# Substitutions in a nanobody against the ParE toxin

The starting design was a 124-residue nanobody (VHH) directed at ParE, the toxin of the parDE type II toxin-antitoxin system of Pseudomonadota. All structures and outcomes here were computed, and none was tested experimentally.

Target sequence: MLLLRKDAEADIRSAFKWYEHQKKGLGRVFIAEIDRVITSVEEQPELYAEVFGSVRRALSRRFPYAVYFVRRDLHVIILGVLHQRRHPAVWQKRF

Starting nanobody: EVQLVESGGGLVRAGGSLRLSCAASLRPAEFDLYTMGWFRQDPGKEREFVAAIEIVRGKASYPDSVKGRFTISKDNARNAVYLQMNNLKPEDTAVYYCAVLGLYTTDRESADYWGQGTQVTVSS

Folding the sequences together gives this model.
């Protein structure tokens, strides 16, 4: 019941590459942490408050990134994985 | 650009086993960004999903036709996946292809790269 939008996949790949360039192996730590957040969102989407319309936000503890998602029918749709300090207007136009 | 090298195909009697391997030419650590899959194809037909594994979480998926007989596994150190095929039947005869898929998907349409294929032939 998990769907990952192409924009969100691109977000993950871009962040992975950036962290891996900073330190060998750091990209793997990043994707493992994002996967933990996505797993939590998948299992208990109701725990996360709506922050823009029906879009909810789950924060990573280890990296300054947030997972943005919606619930629709039986699906959890991951809309983006973005740095927490991005100006809201920059990503809100996706939704 | 990603190169996929399959191996392990061959001729086996019904009831036998084969183990297919697929190694991906990915940068270190990039392997976790993908789902790796196996598909098979009879002449004149579309490629049929056989198995996939989401590398980051190690989650395997199978169609009912092979569930319980086939097992996909990964080796991150070698950027490789393996397909253990047990209790083979003549209807498992096909060319088996390795594929690199998008993150969190088993969709054939998301495949960015395909291997050249390896023949599996199961005789009665």
């Amino acid at each position: 019941m998990l769907l990952l939008r192409k924009d969100a996949e691109a977000d993950i790949r871009s962040a992975f590459k950036w962290y891996e360039h900073q330190k060998k192996g750091l990209g793997r730590v990043f994707i493992a942490e994002i996967d933990r957040v996505i797993t939590s969102v998948e299992e208990q989407p109701e725990l996360y408050a709506e922050v823009f319309g029906s879009v909810r936000r789950a924060l990573s503890r280890r990296f300054p990134y947030a997972v943005y998602f919606v619930r629709r029918d039986l699906h959890v749709i991951i809309l983006g994985v973005l740095h927490q300090r991005r100006h809201p207007a920059v990503w809100q136009k996706r939704f | 650009e990603v190169q996929l090298v399959e191996s392990g195909g061959g001729l086996v009697r019904a009831g036998g086993s084969l183990r297919l391997s697929c190694a991906a030419s990915l940068r270190p650590a990039e392997f976790d960004l993908y789902t790796m899959g196996w598909f098979r194809q009879d002449p004149g037909k579309e490629r049929e999903f056989v198995a996939a594994i989401e590398i980051v979480r190690g989650k395997a998926s199978y169609p009912d036709s092979v569930k319980g007989r086939f097992t996909i596994s990964k080796d991150n150190a070698r950027n490789a996946v393996y397909l253990q095929m047990n209790n083979l039947k003549p209807e498992d005869t096909a060319v088996y292809y390795c594929a690199v898929l998008g993150l969190y998907t088993t969709d054939r349409e998301s495949a960015d790269y395909w291997g050249q294929g390896t023949q599996v032939t199961v005789s009665s």

Residues are numbered sequentially along each chain, without an antibody numbering scheme.

The nanobody sat across the target's helices and reached the strand residues L2 and L4. In CDR1, A29, E30 and L33 lay against target F16, L33 and Y34 met target R13, and D32 formed a salt bridge with target R28. In CDR2, V56 touched target I31 and D35, while R57 made salt bridges to target D35 and E42 and a hydrogen bond to T39. In CDR3, L103 rested on target L4, E9 and I12, with a backbone hydrogen bond to E9. Y104 covered target L2, L4 and I38 and hydrogen-bonded to D35.

Each mutant carried one substitution in the nanobody and was compared with the template, the best design up to that point.

## L103→Q

With L103→Q in place, predicted binding was far weaker than for the starting template. The CDR3 leucine had lain against target L4, E9 and I12, and the mutant could not be placed reliably on the target. A polar amide probably made a poor partner for the hydrocarbon side chains of L4 and I12.

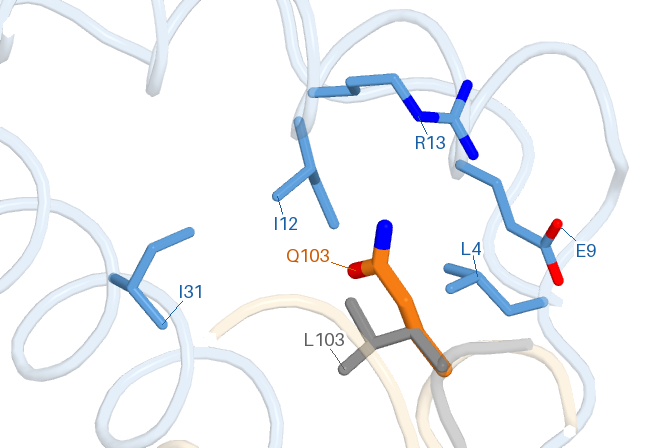
L103→Q near target L4, E9, I12, R13 and I31, with the old side chain in gray, the new one in orange and target residues in blue. These views use one predicted model apiece and draw its polar contacts as dashes; the text counts only contacts that most of the models share.

## Y104→K

The Y104→K substitution in CDR3 severely impaired modelled binding. Tyrosine had combined nonpolar contact with target L2, L4 and I38 with a hydrogen bond to D35. Lysine could in principle pair with that aspartate, but no dependable binding mode emerged. Its flexible, charged side chain presumably could not stand in for the phenol ring.

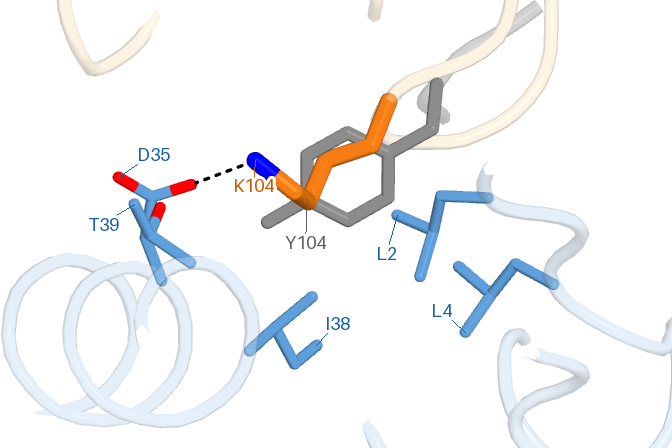
Y104→K beside target L2, L4, D35, I38 and T39.

## L103→F

When L103→F was modelled, the complex was destabilized. Phenylalanine kept leucine's contacts with target L4, E9 and I12 and added R13, but the backbone hydrogen bond to E9 disappeared. Nanobody L33 traded target F16 for I12, and in CDR2, V56 left target I31 and R57 no longer packed against D35. The bulkier ring seemed to fit only by disturbing the other loops.

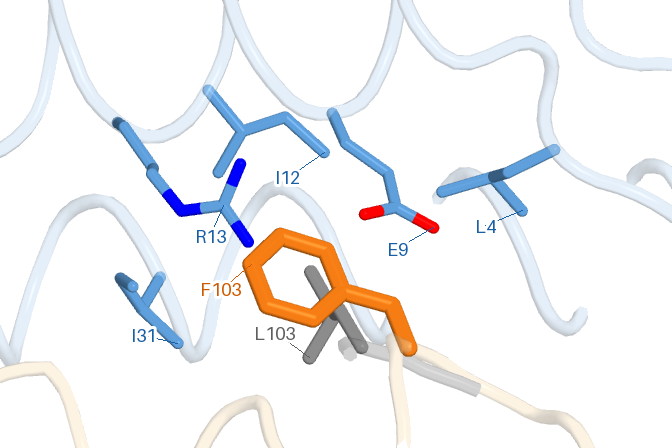
L103→F among target L4, E9, I12, R13 and I31.

## E30→D

According to the prediction, E30→D made the nanobody worse at holding the target. The shorter CDR1 side chain left target F16 for R13 and K17, forming a salt bridge with R13. Elsewhere, nanobody L33 gained contact with target I12, but nanobody R27 came close to the like-charged target R28. V56 also lost target D35, and R57 its salt bridge to target E42. These costs apparently outweighed the new ion pair.

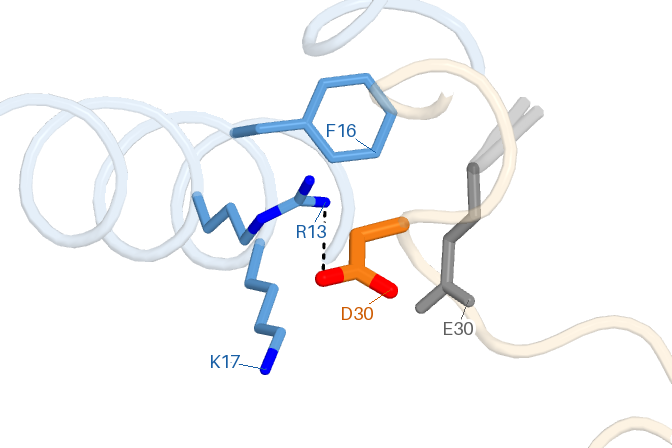
E30→D with target R13, F16 and K17.

## G102→N

Incorporating G102→N sharply reduced predicted affinity. This CDR3 glycine had only grazed target E9 and R13, and with asparagine the nanobody's position became uncertain. Glycine needs little room and allows unusual backbone angles, so it may have helped the loop present L103 and Y104, though the contacts could not establish this.

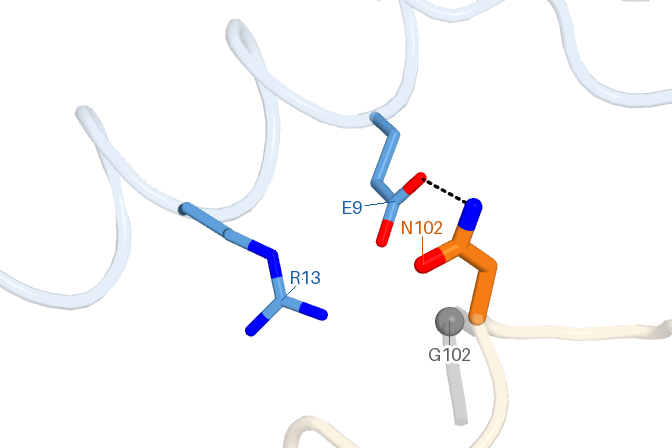
G102→N next to target E9 and R13.

## R57→F

With R57→F in CDR2, binding was computed to be much weaker than for the template. Arginine had bridged target D35 and E42 and hydrogen-bonded to T39. Phenylalanine could do neither and lay on target I31, A32 and D35, while its neighbor V56 lost contact with I31 and D35. The added nonpolar surface was evidently a poor exchange for a positive charge facing two acids.

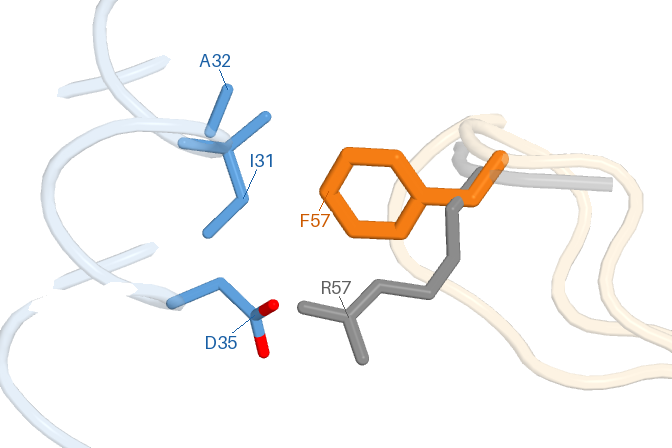
R57→F with target I31, A32 and D35, the old nanobody overlaid on the new pose.

## E30→Y

Changing CDR1 by E30→Y greatly impaired predicted binding. Whereas glutamate had lain on target F16, tyrosine touched only K17, so no aromatic pairing formed. As with E30→D, nanobody V56 lost target D35 and R57 lost its salt bridge to target E42. Both replacements may have shifted how the whole nanobody sat.

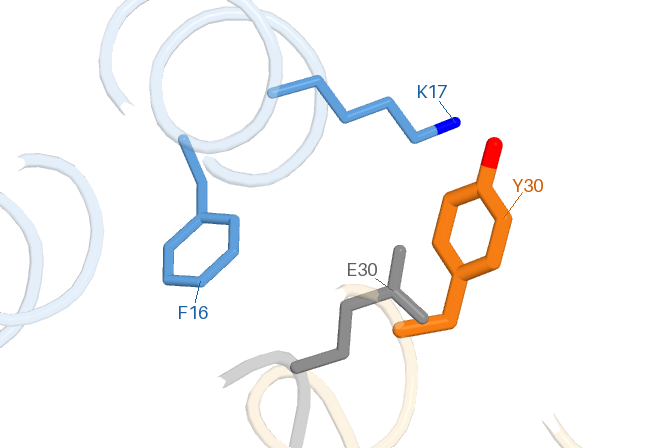
E30→Y beside target F16 and K17.

## L103→H

Modelling L103→H gave a strongly destabilized complex. No credible pose remained to show what replaced leucine's contacts with target L4, E9 and I12. Histidine is both ring-shaped and polar, and may have combined the drawbacks suggested by phenylalanine and glutamine at this largely nonpolar site.

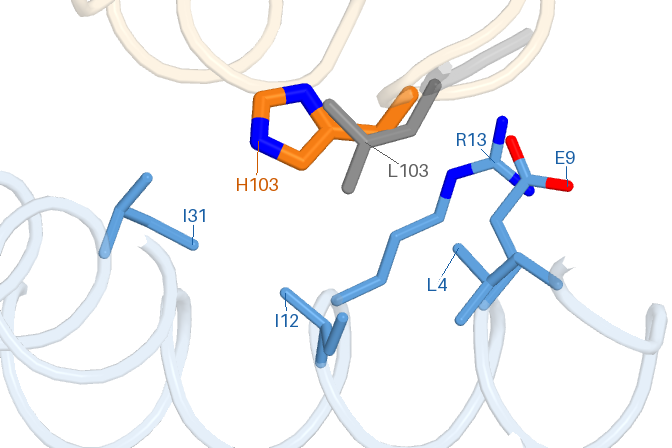
L103→H near target L4, E9, I12, R13 and I31.

## A29→L

The prediction for A29→L was a nanobody much worse at holding the target. In CDR1, leucine kept alanine's contact with target F16 and extended to E20, while V56 in CDR2 lost target D35. The larger side chain may have nudged the nanobody out of position, but these modest contact changes did not explain the size of the loss.

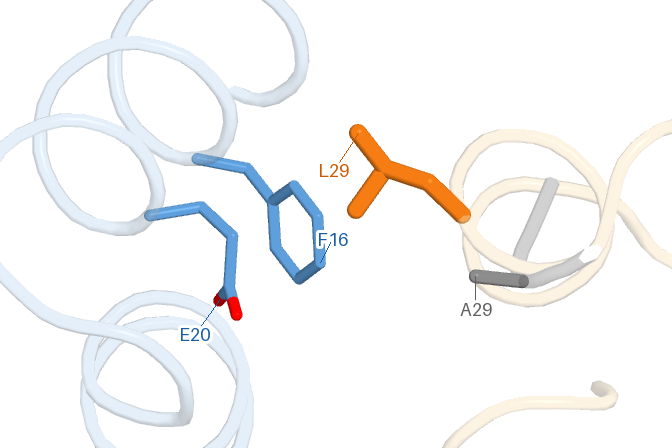
A29→L with target F16 and E20, the old nanobody overlaid on the new pose.

## D112→E

Incorporating D112→E boosted predicted affinity. The CDR3 aspartate had made no lasting contact with the target, whereas glutamate, one methylene longer, formed a salt bridge with target R13. It also approached the like-charged target E9, but the attraction apparently outweighed that repulsion. This mutant became the template, and E112 was carried forward.

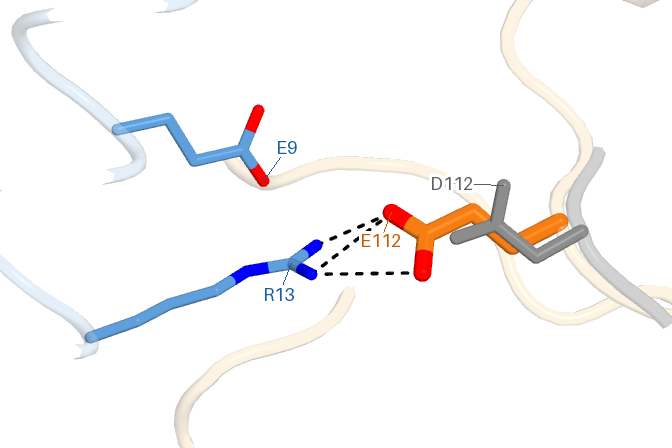
D112→E alongside target E9 and R13.

## Y104→S

With Y104→S in place, modelled binding was far weaker than for the new template, and the mutant had no well-defined position on the target. Serine retained a hydroxyl, but was probably too short to reach target D35 or cover L2, L4 and I38 as tyrosine had.

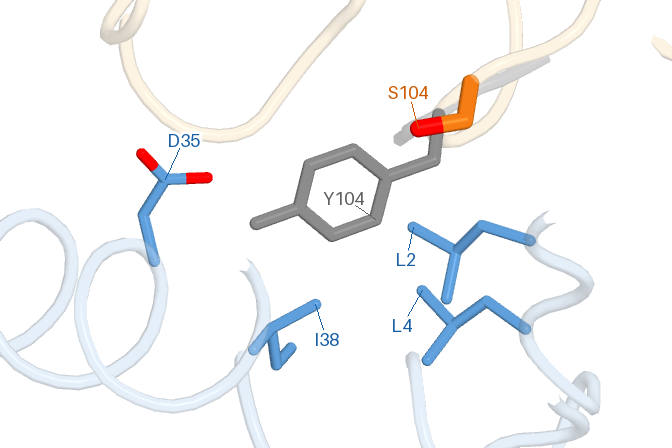
Y104→S with target L2, L4, D35 and I38, the mutant overlaid on the template's pose.

## E112→W

The E112→W substitution brought a large impairment in computed binding. Tryptophan lay against target R13 but could not replace glutamate's salt bridge. In CDR1, A29 lost target F16 and L33 lost target R13. Removing the charge near target E9 did not compensate, and the large ring may have crowded the area around R13. The template kept E112.

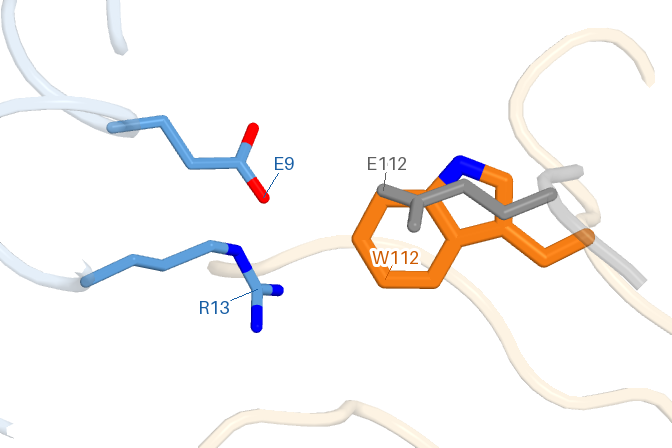
E112→W beside target E9 and R13.

## Y104→I

When Y104→I was modelled, the complex was greatly destabilized, with no trustworthy arrangement of the two chains. Isoleucine was chemically compatible with target L2, L4 and I38, but lacked tyrosine's reach, flat ring and hydrogen bond to target D35. Hydrophobicity alone appeared insufficient.

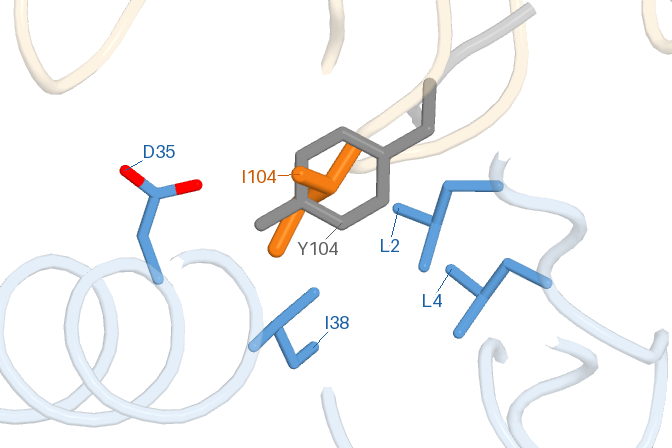
Y104→I near target L2, L4, D35 and I38.

## Y104→F

According to the prediction, Y104→F left the nanobody far less able to hold the target, and its placement was again unresolved. Phenylalanine kept the ring that had covered target L2, L4 and I38 and lacked only the hydroxyl. That pointed to the hydrogen bond with target D35 as important. Together with the lysine, serine and isoleucine mutants, it suggested that the site needed a hydroxyl held out on a ring.

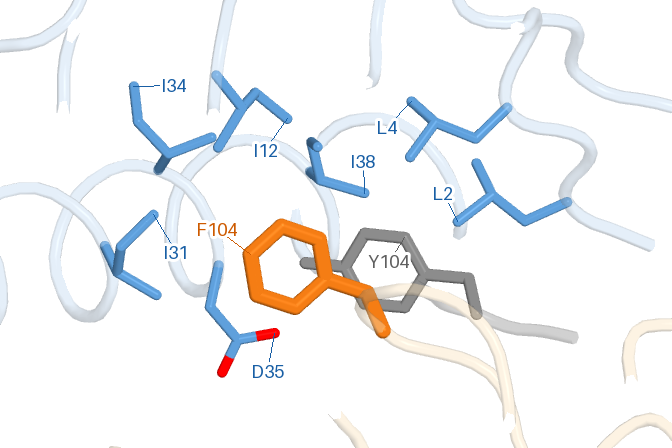
L2, L4, I12, I31, I34, D35 and I38 of the target around the nanobody's Y104→F substitution.

## L103→Q with E112

Incorporating L103→Q into the E112 template lowered predicted affinity, though less drastically than in the starting design. Here leucine had touched target L4 and I12 and made the backbone hydrogen bond to E9. Glutamine preserved all of this and also packed against E9, while nanobody D32 and L33 both gained target I31. The contacts alone therefore did not explain the loss, which may have reflected the cost of placing an amide against nonpolar residues.

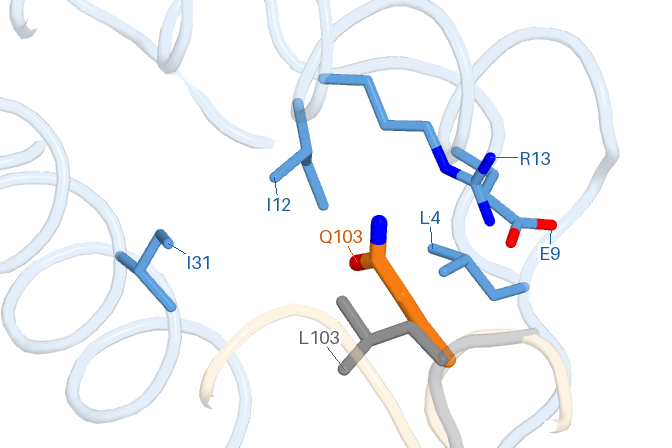
L103→Q in the E112 template, with target L4, E9, I12, R13 and I31.

## L33→Y

With L33→Y in CDR1, binding was expected to be much weaker than for the template. Tyrosine touched target R13 and F16, as leucine had, but its surroundings changed. Nanobody A29 and E30 both lost target F16, and Y34 exchanged packing on target R13 for a hydrogen bond. Nanobody E54 also came close to the like-charged target D35. The larger ring probably displaced its neighbors.

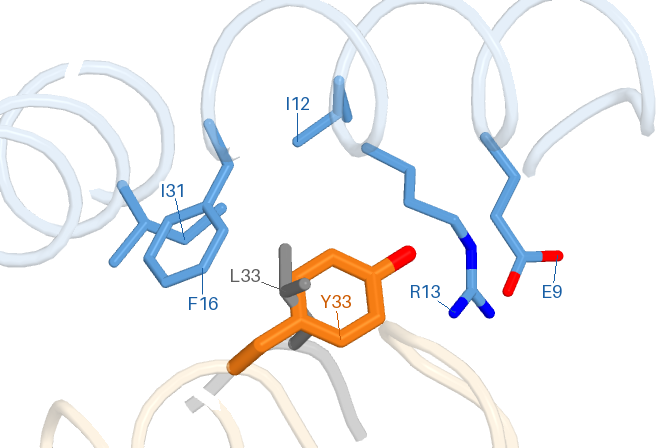
L33→Y among target E9, I12, R13, F16 and I31.

## E54→I

Changing CDR2 by E54→I enhanced predicted binding. Neither glutamate nor isoleucine made sustained contact with the target, so the effect appeared indirect. Nanobody L33 gained packing on target I31, V56 on target A32 and Y104 on target D35, while E30 lost target F16. Removing a negative charge from a loop facing target D35 may have let the nanobody settle closer, or isoleucine may have supported the loop better. The mutant became the template.

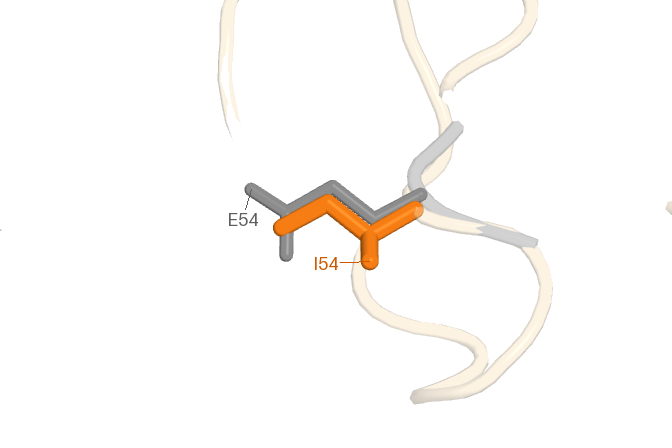
E54→I, with no target residue near enough to be drawn.

## Final design

The best design overall combined D112→E and E54→I. It was predicted to bind far better than the starting nanobody, with a confidently modelled interface.

Final nanobody: EVQLVESGGGLVRAGGSLRLSCAASLRPAEFDLYTMGWFRQDPGKEREFVAAIIIVRGKASYPDSVKGRFTISKDNARNAVYLQMNNLKPEDTAVYYCAVLGLYTTDRESAEYWGQGTQVTVSS

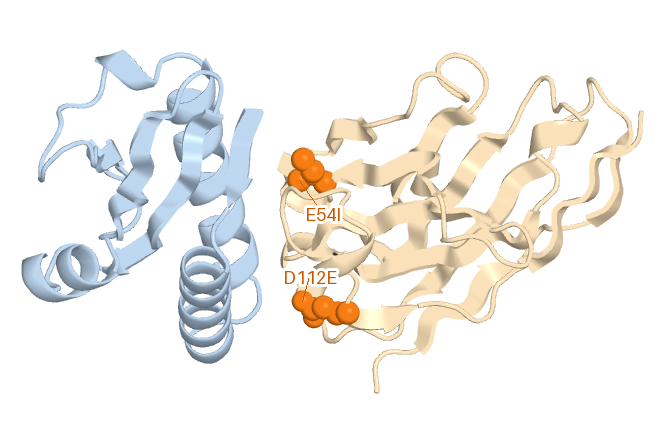
The final complex, with the target in pale blue, the nanobody in pale orange and the substituted side chains E112 and I54 as orange spheres.

## What ParE wants from a binder

The predictions favored tyrosine at nanobody position 104, covering target L2, L4 and I38 and hydrogen-bonding to D35. Beside it, they favored leucine at 103, against target L4 with its backbone bonded to E9, and glycine at 102.

The preferred charges complemented the target's helices: nanobody R57 for target D35 and E42, and glutamate at 112, long enough to reach target R13. The salt bridge from nanobody D32 to target R28 and the packing of nanobody Y34 and V56 were also present in the final design, though these positions were never varied. Just off the interface, isoleucine at 54 was preferred to glutamate.

Around target F16, the models favored compact nonpolar side chains, alanine at nanobody position 29 and leucine at 33. Glutamate at 30 did better than either replacement, although its contact with F16 was absent at the end.

The predictions argued against extra bulk at nanobody positions 29, 33 and 102, polar or aromatic replacements at 103, removing the hydroxyl or ring at 104, and exchanging the salt bridges at 57 and 112 for aromatic packing. A new local contact was generally no gain when it disturbed the other loops.